The target is a rhodanese-like domain-containing protein from Bacillota: MNVKDSYYEITYKELLNLRDNKEYILIDIRPRYEYEKGHIQGALSVPQYELINSYNRLNKKKTYIFICQRGRNSRDVAITLMKYGYNTINLYKGMEAVDEYEEESN

The starting binder is an antibody Fv: VH: EVQLVESGGGLVQPGGSLRLSCAASGYDLSDDGAHWVRQAPGKGLEWVGYNNHYDGYTNYNEKFKGRFTISSDKSKNTAYLQMNSLRAEDTAVYYCSRLDILELRVYWGQGTLVTVSS VL: DIQMTQSPSSLSASVGDRVTITCRASQAIYYYLAWYQQKPGKAPKLLIYSADDLETGVPSRFSGSGSGTDFTLTISSLQPEDFATYYCQELYIPPYTFGQGTKVEIK

Computed backbone of the complex, before any changes:
Amino acid sequence: MNVKDSYYEITYKELLNLRDNKEYILIDIRPRYEYEKGHIQGALSVPQYELINSYNRLNKKKTYIFICQRGRNSRDVAITLMKYGYNTINLYKGMEAVDEYEEESN
Amino acid sequence: EVQLVESGGGLVQPGGSLRLSCAASGYDLSDDGAHWVRQAPGKGLEWVGYNNHYDGYTNYNEKFKGRFTISSDKSKNTAYLQMNSLRAEDTAVYYCSRLDILELRVYWGQGTLVTVSS
Amino acid sequence: DIQMTQSPSSLSASVGDRVTITCRASQAIYYYLAWYQQKPGKAPKLLIYSADDLETGVPSRFSGSGSGTDFTLTISSLQPEDFATYYCQELYIPPYTFGQGTKVEIK
Repeated sequence: MNVKDSYYEITYKELLNLRDNKEYILIDIRPRYEYEKGHIQGALSVPQYELINSYNRLNKKKTYIFICQRGRNSRDVAITLMKYGYNTINLYKGMEAVDEYEEESN
Repeated sequence: EVQLVESGGGLVQPGGSLRLSCAASGYDLSDDGAHWVRQAPGKGLEWVGYNNHYDGYTNYNEKFKGRFTISSDKSKNTAYLQMNSLRAEDTAVYYCSRLDILELRVYWGQGTLVTVSS
Repeated sequence: DIQMTQSPSSLSASVGDRVTITCRASQAIYYYLAWYQQKPGKAPKLLIYSADDLETGVPSRFSGSGSGTDFTLTISSLQPEDFATYYCQELYIPPYTFGQGTKVEIK
């Protein structure tokens, strides 16, 4: 886990150790049709604009791990919500990290 | 307070059509959308489908695909269930519900009865 | 599609009994599960969300447990108002399927 000015991000390998822990909520912020084509198991589908319109319903006692395709939009979301007092983490490289991990594991 | 009020139920003949309405208050349908759930007399709960008009996403229980269409009207904060080619087995109480995926909590309306009978 | 299997289909119990209802998913749903209570002629009422979180206003005698595929609803000391039908529902991936229900009857 990298810490930079209270911004946190993790690798996909680290995420795999956390997804069964209810204190960490995995949120895929891509469009729903992208989520349906394939997603990290255990992640819920909440597209970015829905999340931004509803962020005040997030639980400040939970930690949210955001996932997008390349890790860029989810980084911006994580930083923005962190500034509103939420516990947030970005998945480094987003869904691209899944492909890289699977190739390395073969 | 989240409230959901269904309306439009009634008696309809087999082969007929009916449109149900779900008026939402306490939240914006474009945020979470609305789900439809039904329950035949003396039977269990059955998920029908979902629509979120903000992004146009829909998902239907395959059992009803092609006969039921879920839509919404943002200006009225109201969801609709259009039911066509109705059959006797479609007789049920129809609920609309809000699934708040961020909190994983579900809110229910009181339901509206649809009776499909000659 | 994810199949939700509830057990038992019905049970008879006395006031004060400990009641346990189980729900099994055909594949992992992690903790994305809700429990409902339904009385005749009424809409379902949310009891437990996120597998083990108690909904506001629900008595503490209700509790949920489990994750992954196996989940349990427990009523620690059954009260007269608890005679009802109970349902689980997975909230992970559409279609959001329900268990078939468990009817809890007075003995």

Numbering runs sequentially along each chain. Antibody residues are marked heavy or light, and unmarked residues belong to the target. Every structure and binding effect here is a computer prediction, not a measurement.

The site centers on a hydrophobic patch of L44, V46, L51 and L58, covered by the third heavy-chain loop. Other heavy-chain loops meet the helical residues R32, E36, Y49, E50 and R57, while the light chain lies across K22, I25 and the loop from H39 to G42. The starting design is the current lead until a mutant surpasses it.

The first mutant combines N to Q at heavy position 52 with Y to H at light position 32. Heavy N52 hydrogen-bonds to E50, and light Y32 rests against G42 and L44 while bonding to the G42 backbone. Affinity is expected to stay about the same, so neither is kept. Both hydrogen bonds survive and glutamine reaches Y49, perhaps offsetting some lost packing nearby.

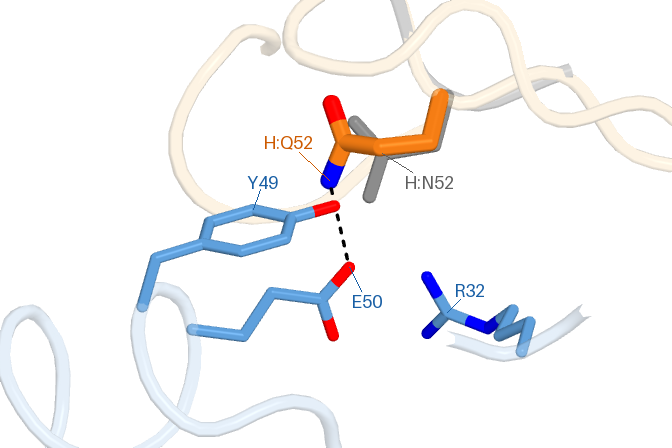
N to Q at heavy position 52 beside R32, Y49 and E50, with the old side chain gray, the new one orange and target residues blue. In every panel, a dashed line is a polar contact in that particular model; the text goes by what most predictions agree on, which may be fewer bonds.

Light D52 and light D53 each form a salt bridge with K22. Changing D to Q at light position 52 and D to W at light position 53 is expected to reduce affinity sharply. The mutant has no reliable modelled pose, so contacts cannot explain this, though removing both negative charges beside a lysine is a plausible cause.

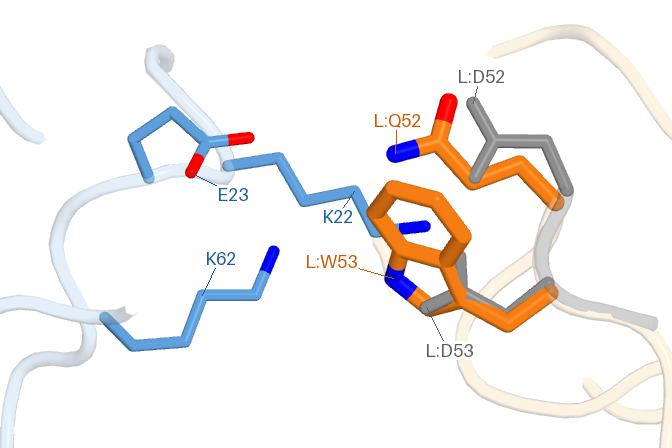
D to Q at light position 52 and D to W at light position 53, overlaid on the earlier pose near K22, E23 and K62.

Next come Y to V at light position 31 and Y to S at light position 32. The former tyrosine touches K22, I25 and the Y24 backbone, and the latter G42 and L44. A large drop in affinity is expected. Valine retains only K22, serine just grazes L44, and some heavy-chain contacts disappear too. Small side chains probably cannot cover the surface that the rings do.

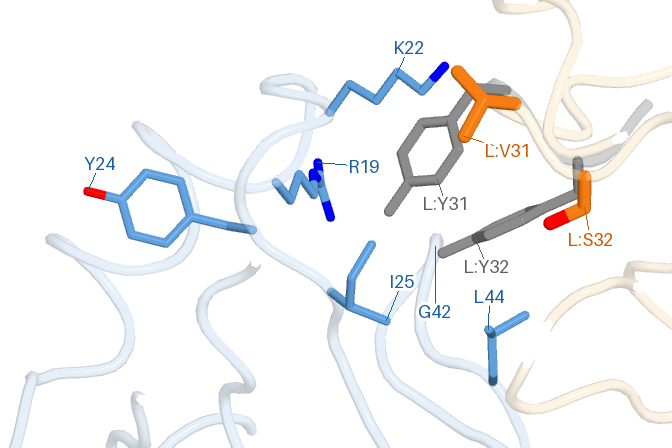
Y to V at light position 31 and Y to S at light position 32, with K22, Y24, I25, G42 and L44.

Heavy D31 only brushes E50, N53 and S54, whereas light D52 pairs with K22. With D to Q at heavy position 31 and D to V at light position 52, expected affinity hardly moves, and the lead stands. Glutamine settles against N53 and valine against K22. This salt bridge seems dispensable, at least while light D53 remains.

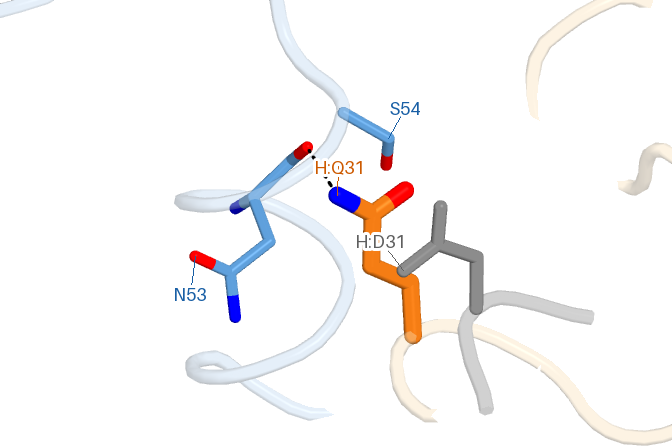
D to Q at heavy position 31, near N53 and S54.

Another mutant takes D to S at heavy position 31 and I to T at light position 93, where isoleucine skims Y35 and H39. No real change in affinity is expected, and neither is retained. Serine meets Y49 and N53, and threonine meets Y35, but these peripheral contacts apparently add little.

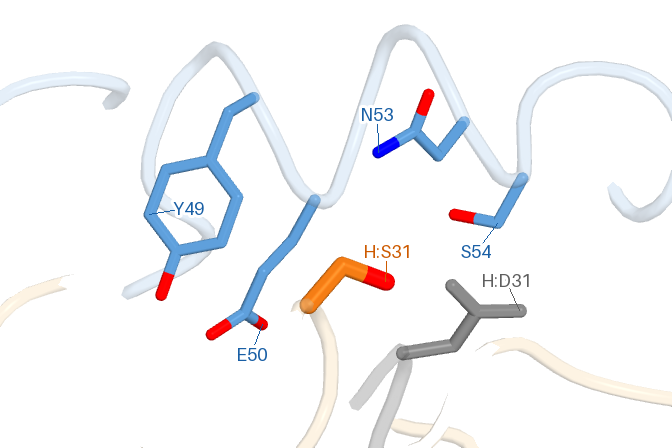
D to S at heavy position 31, with Y49, E50, N53 and S54.

Y to R at light position 32 replaces the ring over G42 and L44, and L to I at light position 91 alters a residue at the fringe of L44. The pair is expected to reduce affinity. Arginine keeps the backbone bond and L44 but stops packing on G42, isoleucine makes no lasting contact, and heavy D32 loses its salt bridge to R57. A flexible, charged chain may suit this hydrophobic edge less well than a ring.

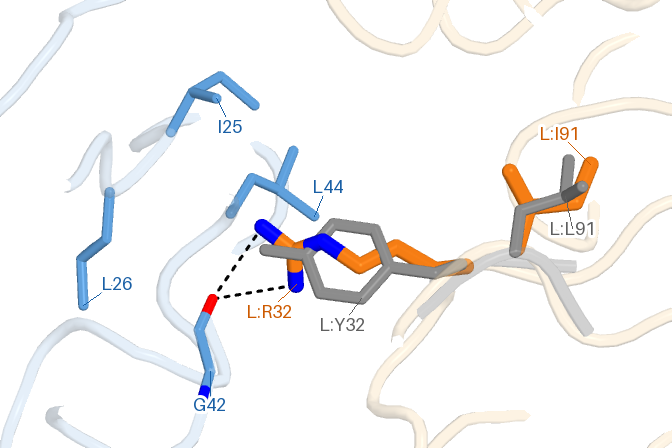
Y to R at light position 32 and L to I at light position 91, with I25, L26, G42 and L44.

Heavy E103 lies against R57, and light Y30 against Q41 and G42. Substituting E to Q at heavy position 103 and Y to F at light position 30 is expected to enhance affinity, and this mutant becomes the current lead. Glutamine hydrogen-bonds to the R57 backbone, while phenylalanine preserves the ring's contacts. An amide can donate a hydrogen bond where a carboxylate cannot, which may help, though either substitution could be responsible.

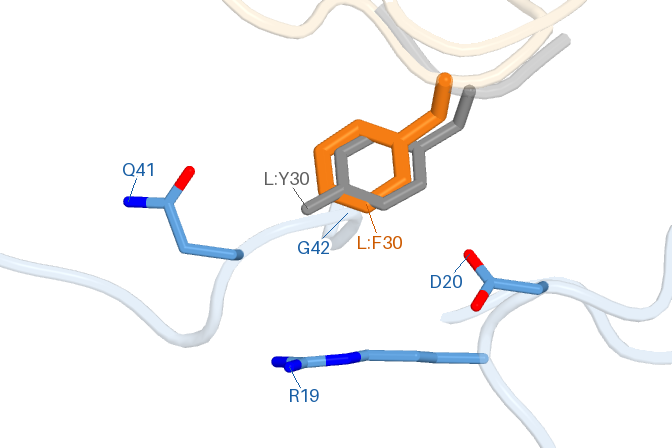
Y to F at light position 30, with R19, D20, Q41 and G42.

D to T at heavy position 32 replaces a salt-bridge partner of R57, and S to K at light position 50 changes a residue with a backbone hydrogen bond to K22. Together they are expected to reduce affinity. Threonine scarcely reaches R57, although heavy D31 takes over the bridge. Lysine keeps the backbone bond but crowds against K22, so charge repulsion may contribute.

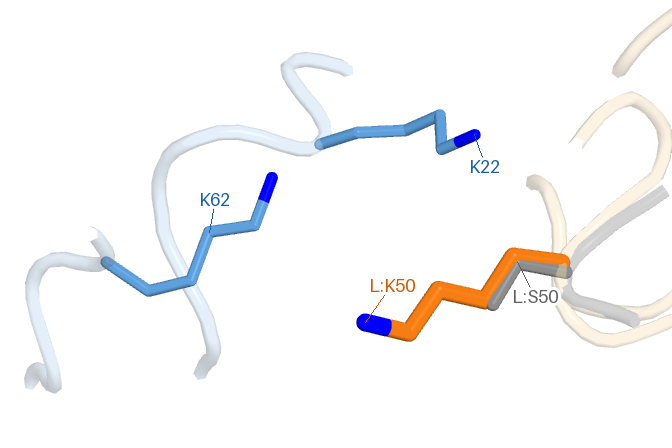
S to K at light position 50, near K22 and K62.

The following mutant has N to V at heavy position 52, formerly bonded to E50, and Y to F at light position 31, which in the current lead touches K22. Enhanced affinity is expected, and both carry forward. Valine only grazes R32 and E50, while phenylalanine contacts K22 and I25. The bond to E50 appears unnecessary, and a nonpolar ring may suit I25, but the two effects cannot be separated.

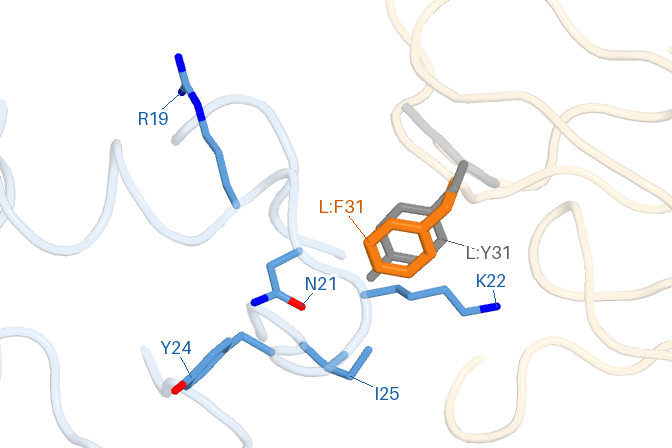
Y to F at light position 31, with R19, K22, Y24 and I25.

Heavy Y54 leans on Y49, and heavy D55 bridges to R32 and bonds to Y49 while sitting near the like-charged E50. Y to L at heavy position 54 with D to N at heavy position 55 leaves expected affinity essentially level, and the lead is unchanged. Leucine spans Y49, E50 and N53, and asparagine hydrogen-bonds to E50. Relief from repulsion may balance the lost salt bridge.

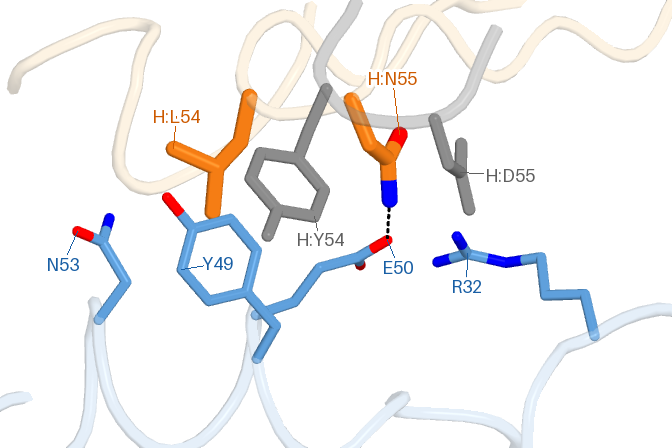
Y to L at heavy position 54 and D to N at heavy position 55, with R32, Y49, E50 and N53.

One mutant combines D to G at heavy position 32, V to L at heavy position 52, L to V at heavy position 104 and F to I at light position 30. The old residues respectively bridge to R57, brush R32 and E50, skim L44, and cover R19, D20, Q41 and G42. This set is expected to reduce affinity greatly. Leucine gains R32, but glycine and valine hold nothing steadily, and isoleucine gives up R19 and D20. The lost bridge and ring are both suspects.

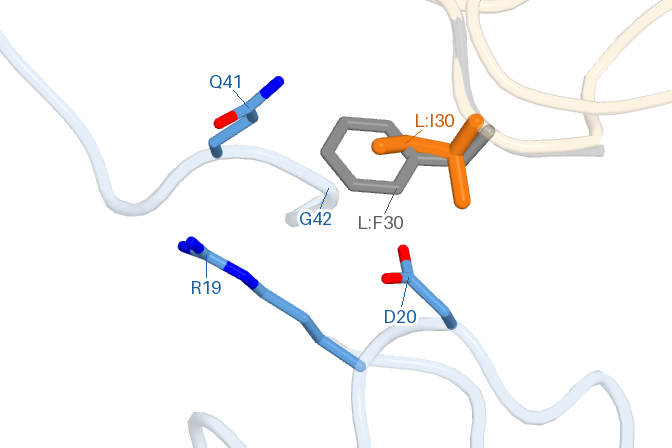
F to I at light position 30, with R19, D20, Q41 and G42.

Heavy I101 presses on L44, which heavy L104 touches lightly. With I to T at heavy position 101 and L to P at heavy position 104, affinity is expected to fall. Threonine hardly reaches L44 or V46, and proline has no stable contact. A smaller, polar residue likely covers the patch poorly, and proline may also distort the loop.

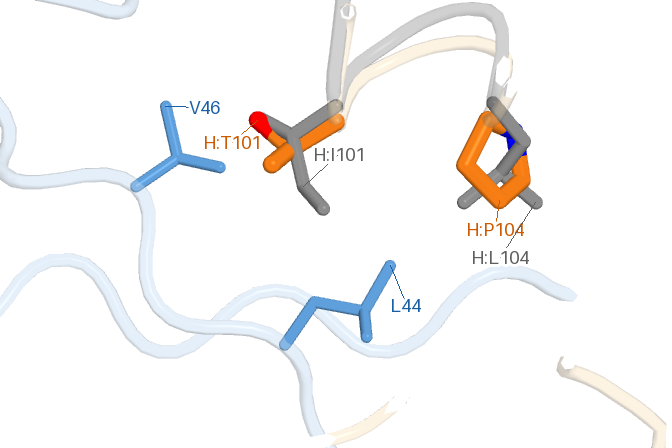
I to T at heavy position 101 and L to P at heavy position 104, with L44 and V46.

D to T at heavy position 31, on the margin of E50, N53 and S54, is paired with Y to I at heavy position 57, whose ring lies on R32 and E36 and bonds to the latter. Reduced affinity is expected. Threonine stays marginal, and isoleucine retains only R32. Since heavy position 31 has tolerated other changes, losing the tyrosine's polar contact is the likelier cause.

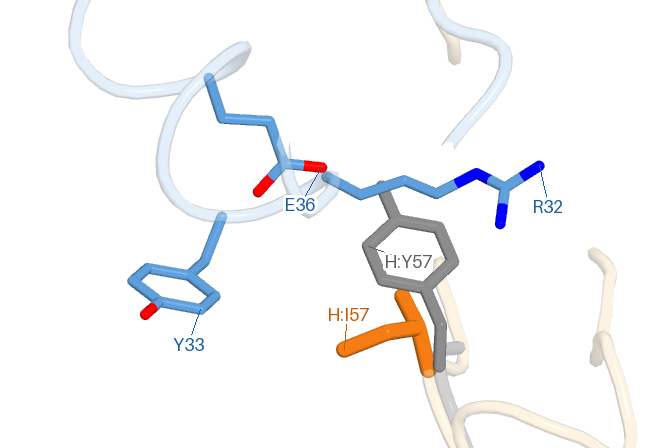
Y to I at heavy position 57, with R32, Y33 and E36.

The same tyrosine changes in a mutant with Y to W at heavy position 57, T to I at heavy position 58, N to L at heavy position 59 and D to E at light position 52. Heavy T58 has no regular partner, heavy N59 grazes E36, and light D52 bridges to K22. Affinity is expected to drop steeply. Tryptophan covers R32 and E36 without the hydrogen bond, isoleucine and leucine make no lasting contact, and glutamate touches K22 without bridging. The accumulated polar losses may be to blame.

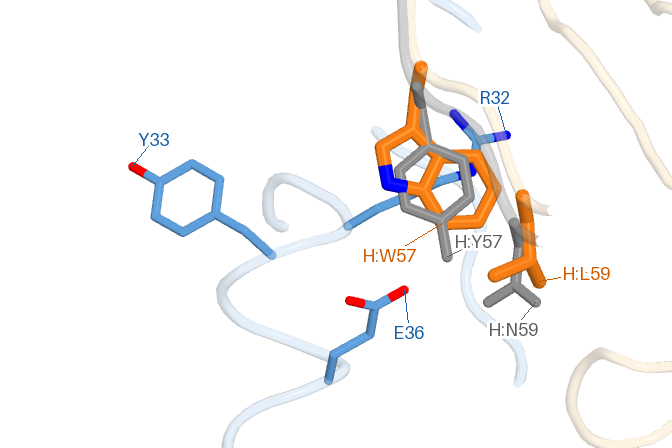
Y to W at heavy position 57 and N to L at heavy position 59, with R32, Y33 and E36.

Y to L at heavy position 54 and D to N at heavy position 55 return, replacing the residues by Y49 and R32, alongside L to Y at heavy position 99 and L to F at heavy position 102. Heavy L99 has no steady partner, while heavy L102 sits on V46, S54 and L58. The combination is expected to enhance affinity and becomes the current lead. Phenylalanine nestles among V46, L51, R57 and L58 with a backbone hydrogen bond to Y64, and heavy Q103 gains a bond to N59. The returning pair contacts the target as before, when it was neutral, so fuller packing by phenylalanine is a likely explanation. Heavy Y99 makes no steady contact but could help indirectly.

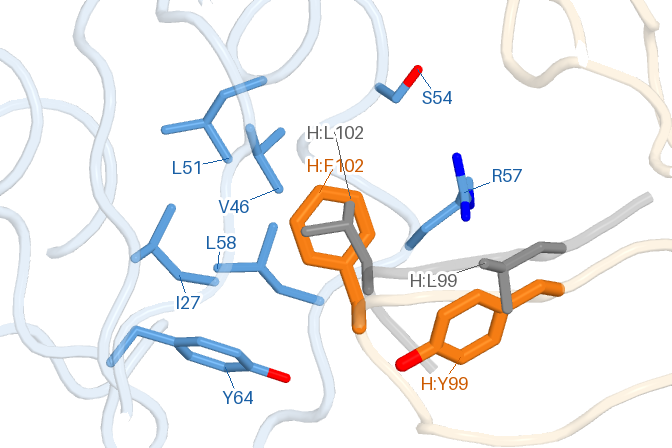
L to F at heavy position 102 and L to Y at heavy position 99, with V46, L51, R57, L58 and Y64.

Heavy Y57 now rests on R32 and bonds to E36, and light I93 still skims Y35 and H39. Y to D at heavy position 57 with I to Y at light position 93 is expected to leave affinity much as it is, so neither is adopted. Aspartate bridges to R32 but approaches E50, and the new tyrosine lies against Y35 and H39. These gains may just repay the lost ring and added repulsion.

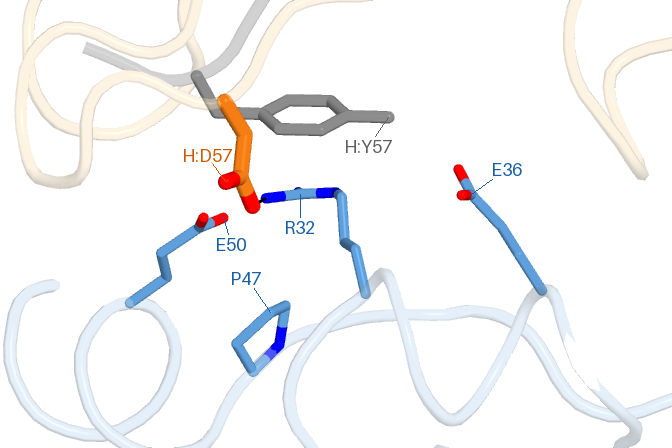
Y to D at heavy position 57, with R32, E36, P47 and E50.

L to I at heavy position 54 changes the residue over Y49, E50 and N53, and F to W at light position 30 enlarges the ring on R19, Q41 and G42. Expected affinity is similar, and the lead holds. Isoleucine lets go of E50, while tryptophan picks up D20 as light F31 loses it, suggesting that contacts are mostly redistributed.

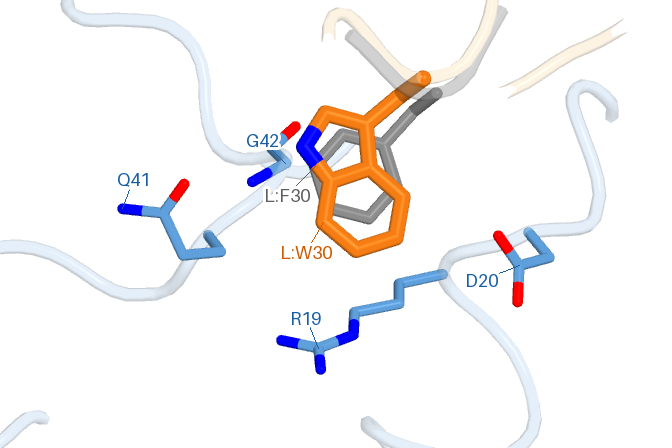
F to W at light position 30, with R19, D20, Q41 and G42.

The best design carries heavy V52, L54, N55, Y99, F102 and Q103, along with light F30 and F31. It has a confidently modelled interface and is expected to enhance affinity greatly over the start: VH: EVQLVESGGGLVQPGGSLRLSCAASGYDLSDDGAHWVRQAPGKGLEWVGYNVHLNGYTNYNEKFKGRFTISSDKSKNTAYLQMNSLRAEDTAVYYCSRYDIFQLRVYWGQGTLVTVSS VL: DIQMTQSPSSLSASVGDRVTITCRASQAIFFYLAWYQQKPGKAPKLLIYSADDLETGVPSRFSGSGSGTDFTLTISSLQPEDFATYYCQELYIPPYTFGQGTKVEIK

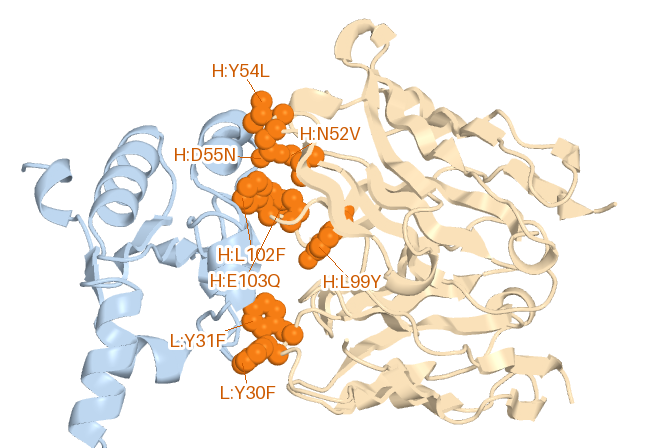
The final complex, with the target pale blue, the antibody pale orange and side chains that differ from the start as orange spheres.

The predictions favor substantial hydrophobic side chains over the central patch, with isoleucine at heavy position 101 and phenylalanine at heavy position 102. They also favor rings at light positions 30 to 32, spanning R19, K22, I25, G42 and L44. Around this core, the preferred designs have aspartates at heavy positions 32 and 100 facing R57, an amide at heavy position 103 for its backbone, and at least one aspartate beside K22. Heavy position 57 seems to need a polar link to E36 or R32, while heavy positions 31 and 54 and light position 93 look more forgiving. The predictions argue against trading the light-chain rings for small or flexible residues, thinning the cover over L44, and stripping the acids from K22 or placing a lysine against it.